Designing a minibinder for CMP-N-acetylneuraminic acid synthetase

The target is CMP-N-acetylneuraminic acid synthetase from the Terrabacteria group, an enzyme that activates sialic acid.

Target sequence: MITTAIMPIKLTNERFPGKNTKLLGDKPLLQYELDSLLQLEMLDSVNVYCSDETVCSYLPANARFVKRPEYLDLPTSNFTQIFDSFMKEVDSDIYVYAHATAPFITSETMRQCIEAVASGKYDSAFCAVKIQDYLWQDGEPLNFDPTNVPRSQDLKPIYRETSGVYVFTREAYEKCHRRIGLNPFVKEVTFKEAVDINNPEDFRLAEALLDLDV

The site lies mainly along its C-terminal helices, where hydrophobic side chains sit among charged ones. A 66-residue minibinder meets it with two helices.

Starting binder: MTRAERLARLREQADAALDTLKAAIRAHKASGGDPDSQADVERAIEYLQFLLKMIRDAEDAEDDDQ

Predicted complex (target, then binder):
Amino acid sequence: MITTAIMPIKLTNERFPGKNTKLLGDKPLLQYELDSLLQLEMLDSVNVYCSDETVCSYLPANARFVKRPEYLDLPTSNFTQIFDSFMKEVDSDIYVYAHATAPFITSETMRQCIEAVASGKYDSAFCAVKIQDYLWQDGEPLNFDPTNVPRSQDLKPIYRETSGVYVFTREAYEKCHRRIGLNPFVKEVTFKEAVDINNPEDFRLAEALLDLDV
Amino acid sequence: MTRAERLARLREQADAALDTLKAAIRAHKASGGDPDSQADVERAIEYLQFLLKMIRDAEDAEDDDQ
């Protein structure tokens, strides 16, 4: 069973120029998640999918460069367009789709997601944070009975999807054309692992978290 | 309150929230990983993330004004 990681990278960002190559502590942002992926023995390859070959100077040893067509750098390009293009270059049974903007996703979290999909029990996996709050939608309680209000710790938890990593089979993608299939494994992650870096101010949060154990 | 004044206030609040987060991390480390101090760290992360999202949304409205 072949398992392949892809990290899509666009070196030009409309809101945050140079984000992926900016230093977080002592190394570029993109290297954090790549280093975690590269610890995983079950991965047959770890591929950076980027149109700009200058990214190669930032890649750790054993990460591969796969050139992506420049038209996929358009702001209107979506996941399906980018991933369909990658599949033409790299065939696999399981894909790991990882965003450079989630530097704190751990190798252990990734391993559990991959193993869940590889077991055949799940067609996909994604990460989520646990939310235990009193939630309302359209004037109605969403997750509790208002005539018998539980303590917050007794609420049925709700999970908020994070975007750091997705694992899915080729077959699940071909059936559904999305990163989450019909039978996903949901991996609960910590708030640190859930950090997503999109703006310069997010670096301040991320830098503070470098000293925190997961 | 003007847009510029609202952004300045949000940035001041984010600065304070970052200091709170750093203090919570130091206390957690000093405690040897105590569960109550871990919860404090998590609340501080969540609050700072909330403020950073408010700043981003306000800056996105700036782009529409230009």
């Amino acid at each position: 069973m072949i398992t392949t990681a892809i990290m899509p990278i666009k070196l030009t960002n409309e809101r945050f120029p140079g984000k992926n190559t900016k230093l977080l502590g002592d190394k570029p942002l993109l290297q954090y998640e790549l280093d975690s992926l590269l610890q995983l023995e079950m991965l047959d390859s770890v591929n950076v999918y980027c149109s700009d070959e200058t990214v190669c100077s930032y890649l750790p040893a054993n990460a591969r460069f796969v050139k992506r067509p420049e038209y996929l750098d358009l702001p209107t390009s979506n996941f399906t367009q980018i991933f369909d293009s990658f599949m033409k270059e790299v065939d696999s049974d399981i894909y790991v789709y990882a965003h450079a903007t989630a530097p704190f996703i751990t190798s252990e979290t990734m391993r559990q997601c991959i193993e869940a999909v590889a077991s055949g029990k799940y067609d996909s996996a994604f990460c989520a944070v646990k939310i235990q709050d009193y939630l309302w939608q359209d004037g109605e309680p969403l997750n509790f009975d208002p005539t018998n209000v539980p303590r917050s710790q007794d609420l049925k938890p709700i999970y908020r999807e994070t975007s750091g990593v997705y694992v899915f089979t080729r077959e699940a993608y071909e059936k559904c054309h999305r990163r989450i299939g019909l039978n996903p494994f949901v991996k609960e992650v910590t708030f640190k692992e859930a950090v997503d870096i999109n703006n310069p101010e997010d670096f301040r949060l991320a830098e503070a978290l470098l000293d925190l154990d997961v | 309150m003007t847009r510029a004044e609202r952004l300045a206030r949000l940035r001041e609040q984010a600065d304070a929230a970052l200091d709170t987060l750093k203090a919570a991390i130091r206390a957690h480390k000093a405690s040897g990983g105590d569960p109550d101090s871990q919860a404090d760290v998590e609340r501080a992360i969540e609050y700072l993330q909330f403020l950073l999202k408010m700043i981003r949304d306000a800056e996105d409205a700036e782009d529409d004004d230009q």

All structures and binding outcomes here come from a model, not from measurement. Each variant is compared with the parent sequence, the best design so far, and every replacement is in the binder.

What happens with L18→Q and L21→I in helix 1?

Prediction: The variant is strongly disfavored by the calculation. In the parent, L18 rests against target R204, and L21 grazes target L205, A208 and L209. The variant cannot be placed reliably. A polar residue at 18 or a β-branched one at 21 may spoil the fit.

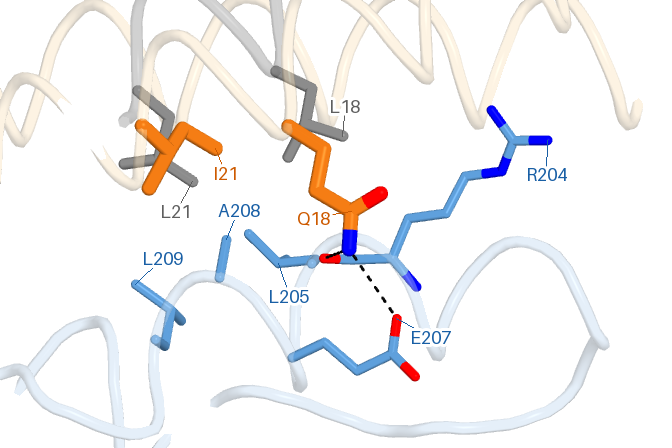
L18→Q and L21→I near target R204, L205, A208 and L209, with old side chains gray, new ones orange and target residues blue. These views use one predicted model apiece and draw its polar contacts as dashes; the text follows the consensus of the predictions, so the two can differ.

What does Q49→M do in helix 2?

Prediction: It is predicted to bind more tightly. Glutamine lies against target L205, whereas methionine reaches target F191, A194 and V195, a hydrophobic patch that probably suits its flexible, nonpolar chain. Binder R11 also gains a salt bridge to target E201, and binder E42 touches target T190 and hydrogen-bonds to the F191 backbone. This becomes the parent sequence.

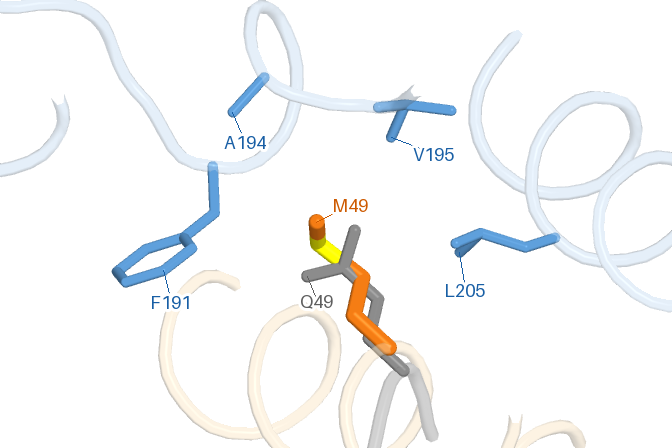
Q49→M with target F191, A194, V195 and L205.

How do K29→Y in helix 1 and E46→I in helix 2 fare?

Prediction: Predicted affinity is much lower. Tyrosine keeps lysine's hydrogen bond to the target D211 backbone and adds one to that of D213, while isoleucine, like glutamate, touches target F191. Binder R56 gains a salt bridge to target D202, but binder L21 leaves target L209 and binder E42 loses its new contacts. Those losses may outweigh the gains.

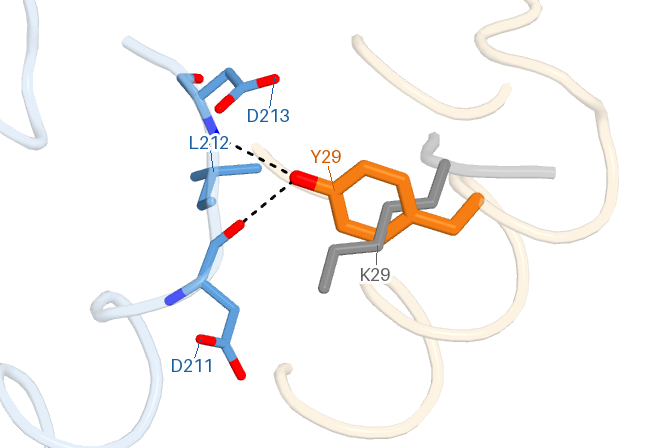
K29→Y with target D211, L212 and D213.

What about L21→Q with E42→R?

Prediction: The pair comes out far behind in the prediction. The parent's L21 meets target L209, and its E42 meets target T190 and F191; the variant's position is uncertain. Glutamine offers less hydrophobic surface, and arginine cannot accept a backbone hydrogen bond as glutamate can, so either could be responsible.

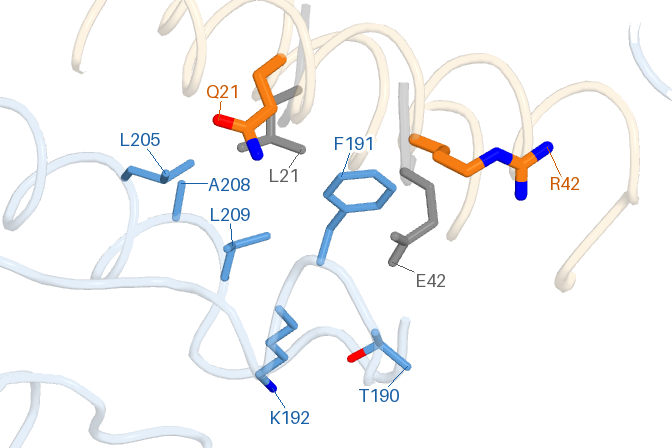
E42→R and L21→Q with target T190, F191, K192, L205, A208 and L209.

How does helix 2 respond to M49→L and L52→F?

Prediction: The predicted effect is strongly negative. L49 touches target L205 instead of the F191, A194 and V195 patch. F52 keeps target E201 and D202 but loses L205. Binder L21 and E42 also lose contacts, suggesting that side-chain shape matters here as well as hydrophobicity.

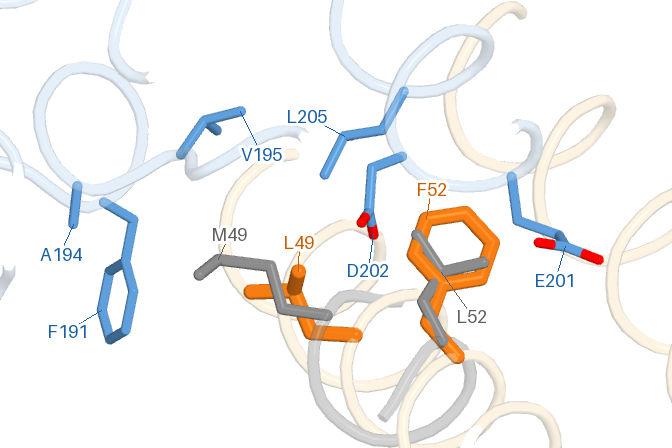
L52→F and M49→L with target F191, A194, V195, E201, D202 and L205.

What follows from A14→V and H28→F in helix 1?

Prediction: The calculation favors this variant. Valine brushes target R204, where alanine has no lasting contact. Histidine only skims target L212, but phenylalanine settles against both L212 and V214. Covering these nonpolar residues is a plausible source of the gain, though the replacements come together. Both enter the parent sequence.

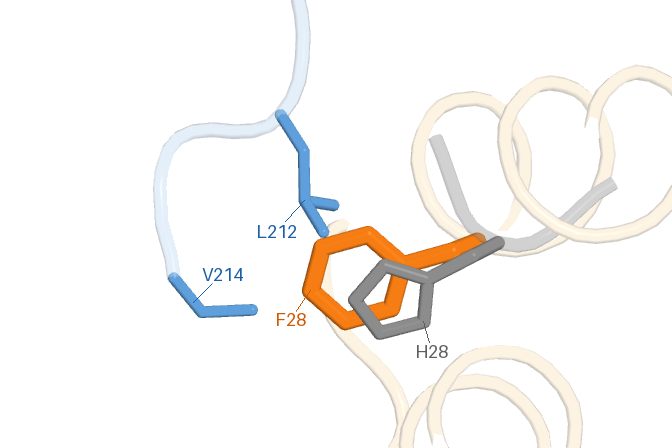
H28→F with target L212 and V214.

What is the effect of E46→L and D60→E in helix 2?

Prediction: This variant is predicted to bind more weakly. Leucine keeps the contact with target F191 and removes a like charge near target D133. However, E60 lacks aspartate's salt bridge to target R15, binder E42 loses its hydrogen bond, and binder I45 leaves target K192. Charge relief apparently does not cover these losses.

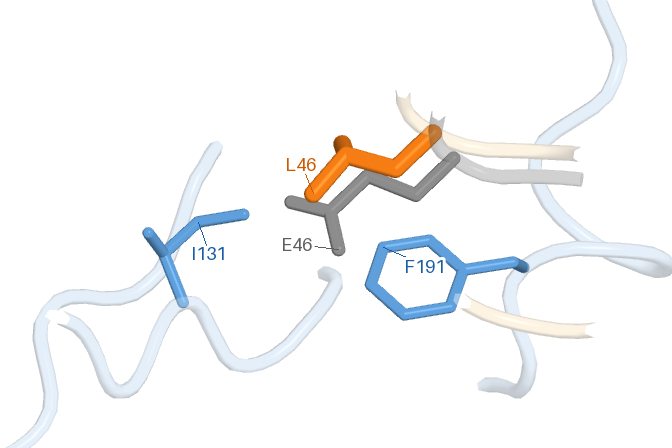
E46→L with target I131 and F191.

What if helix 1 carries L18→P and F28→M?

Prediction: Predicted affinity falls sharply. The parent sets L18 against target R204 and F28 against target L212 and V214, but the model finds no dependable arrangement for the variant. Proline lacks the backbone NH a helix needs and is the likelier cause, although the aromatic ring is lost too.

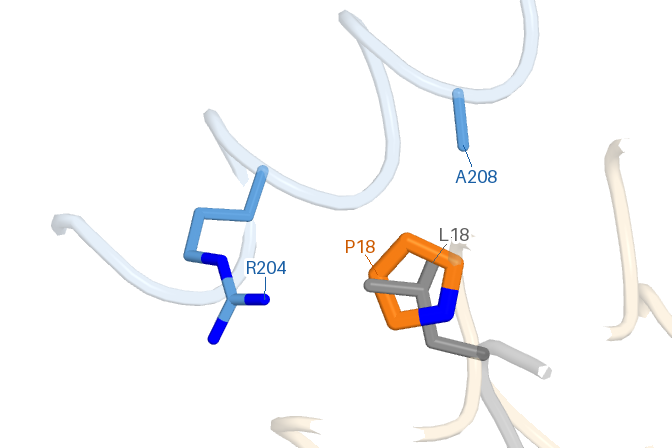
L18→P with target R204 and A208.

How do D15→E and F28→H compare with the parent?

Prediction: They come out behind in the prediction. Binder E15 preserves aspartate's salt bridge to target R204, while histidine gives up target V214 and only grazes L212. This supports a role for the nonpolar ring at 28, without isolating it.

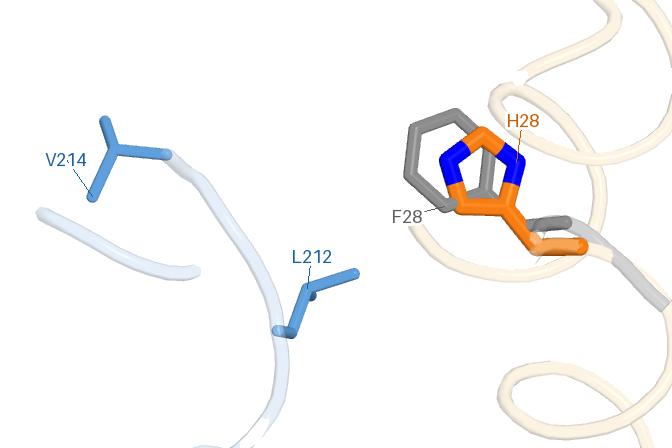
F28→H with target L212 and V214.

What happens with V14→E and E46→D?

Prediction: The calculation disfavors them by a wide margin. In the parent, V14 lightly touches target R204, and E46 lies against target F191 near D133. The variant has no trustworthy placement. An acid at 14 might repel target E201, and aspartate offers F191 less surface, but both ideas are inferences.

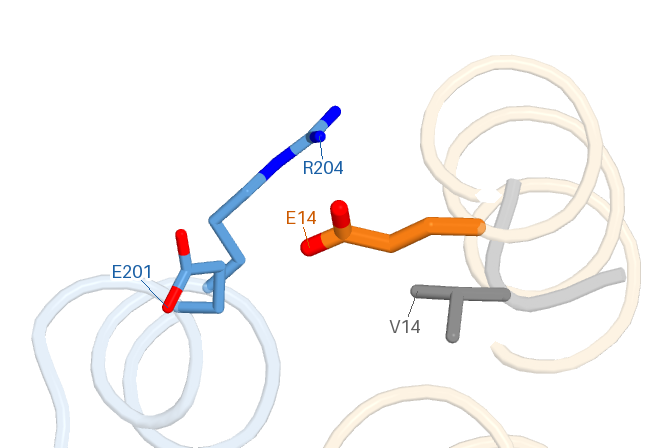
V14→E with target E201 and R204.

What do K29→H and L52→I bring?

Prediction: Predicted affinity is higher. Position 29 trades target D211 for L212 and D213, hydrogen-bonding to the D213 backbone. Isoleucine keeps leucine's partners, target E201, D202 and L205. Binder I25 now reaches target L212, and binder E59 no longer sits close to the like-charged target E201. A better overall fit may explain the gain, and both replacements join the parent sequence.

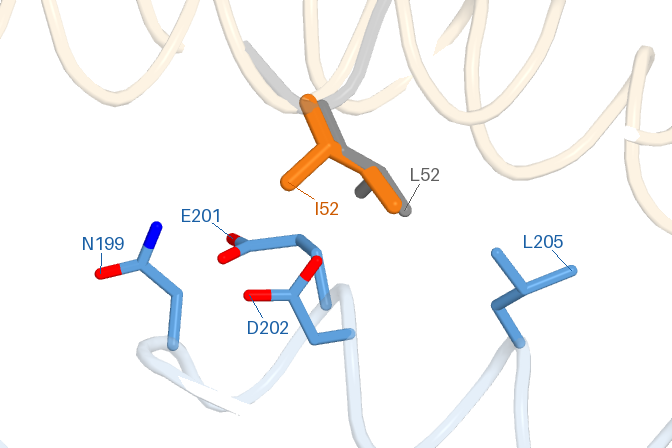
L52→I with target N199, E201, D202 and L205.

What about R11→K in helix 1 with E46→A?

Prediction: The predicted effect is roughly neutral. Lysine only brushes target E201, losing arginine's salt bridge. Alanine still touches target F191, without the like charge near D133. Binder R56 moves away from target R15 and pairs with target D202, so gains and losses may cancel.

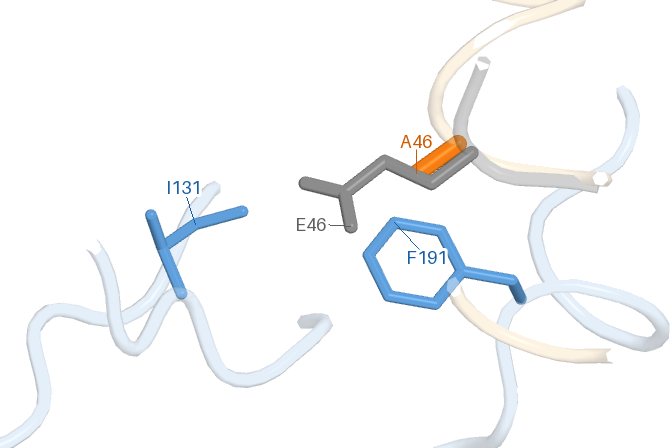
E46→A with target I131 and F191.

What does E46→V do alone?

Prediction: Predicted affinity is about unchanged. Valine retains target F191 and removes the charge near target D133, but binder E42 loses its hydrogen bond and binder I45 its contact with target K192. Removing this acid brings no evident net benefit.

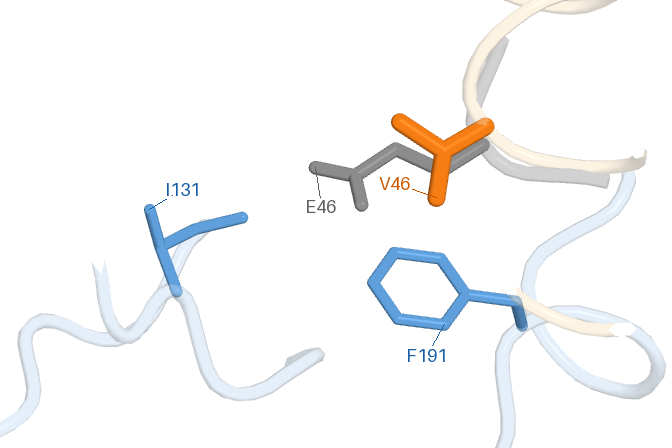
E46→V with target I131 and F191.

How do R56→Q in helix 2 and D63→K in the tail fare?

Prediction: The variant comes out level in the prediction. Glutamine exchanges arginine's like-charge contact with target R15 for a hydrogen bond to target N199. Lysine, replacing an aspartate with no steady partner, brings a positive charge back toward R15. One repulsion may simply replace another.

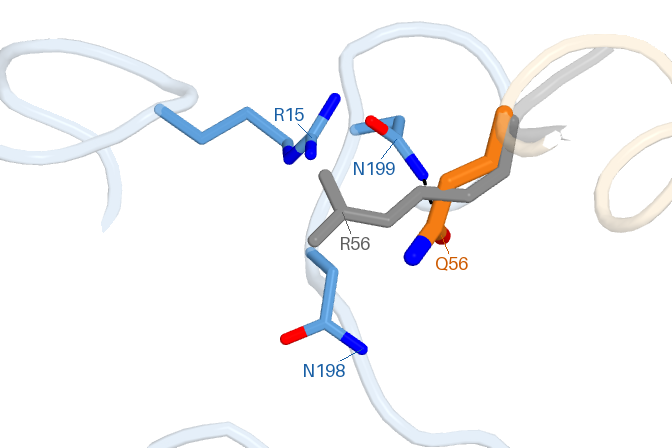
R56→Q with target R15, N198 and N199.

What if R11→K is paired with F28→Y?

Prediction: The calculation has no clear preference. Lysine again loses the salt bridge to target E201, while tyrosine covers target L212 and V214 as phenylalanine does. Binder H29 loses its L212 contact and its hydrogen bond to D213. The contacts do not explain why these losses cost so little.

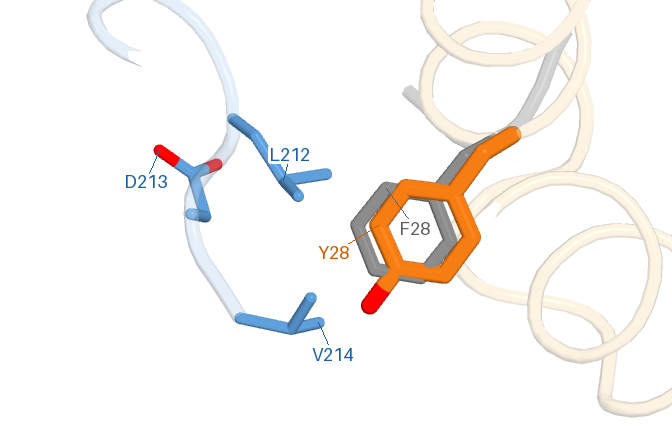
F28→Y with target L212, D213 and V214.

What is the effect of L21→F and I52→H?

Prediction: Binding is predicted to be much weaker. The parent's L21 touches target L209, and its I52 touches target E201, D202 and L205. The variant's placement is unresolved. Rings may fit poorly at one or both of these aliphatic positions.

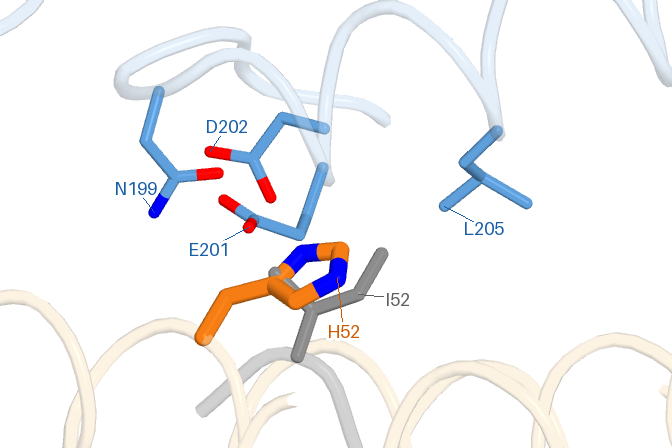
I52→H with target N199, E201, D202 and L205.

How does I52→H fare alongside M49→I?

Prediction: The predicted effect is large and negative. Histidine keeps isoleucine's partners and adds hydrogen bonds to target D202 and the E201 backbone, while binder R56 moves away from target R15. But I49 only skims target F191 and L205, leaving A194 and V195. The new polar bonds apparently cannot offset poorer hydrophobic packing, though neither replacement is tested alone.

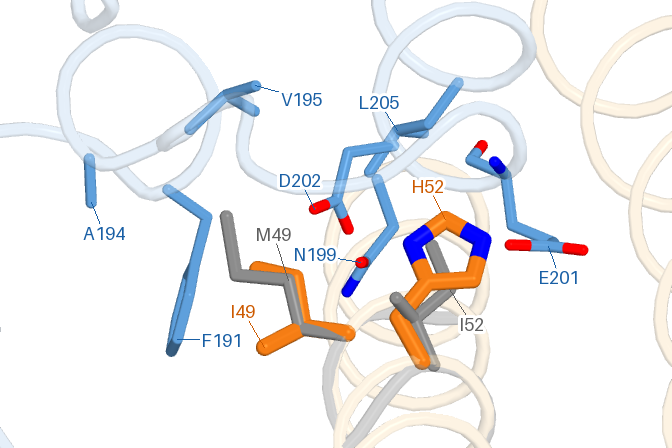
I52→H and M49→I with target F191, A194, V195, E201, D202 and L205.

The best design overall carries A14→V, H28→F, K29→H, Q49→M and L52→I. It comes out far ahead of the start in the prediction, with a confidently modelled interface.

Final binder: MTRAERLARLREQVDAALDTLKAAIRAFHASGGDPDSQADVERAIEYLMFLIKMIRDAEDAEDDDQ

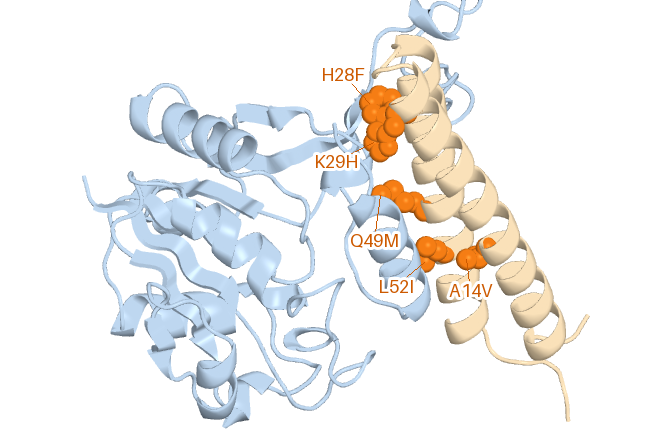
The final complex, with the target pale blue, the binder pale orange and side chains that differ from the start as orange spheres.

What does this target want from a binder?

The predictions favor well-fitted hydrophobic side chains. The clearest case is methionine at binder 49, reaching target F191, A194 and V195. They also favor an aromatic residue, phenylalanine or tyrosine, at 28 over target L212 and V214, and an aliphatic one at 52 by target L205. Binder L18, L21, I25, V41, I45 and L48 line the rest of the nonpolar interface.

Around it, the favored design pairs binder R11 with target E201, binder D15 with target R204, and binder E59 and D60 with target R15. Binder H29 and E42 hydrogen-bond to the target backbone. Lysine at 11, alanine or valine at 46 and glutamine at 56 appear in variants with little predicted change.

The predictions argue against glutamine or proline at 18, replacing L21, branched side chains at 49, rings at 52, glutamate at 14 and arginine at 42. Each of these is seen only alongside another replacement, so the warnings are provisional. An added hydrogen bond or a removed like charge is not enough by itself to raise predicted affinity.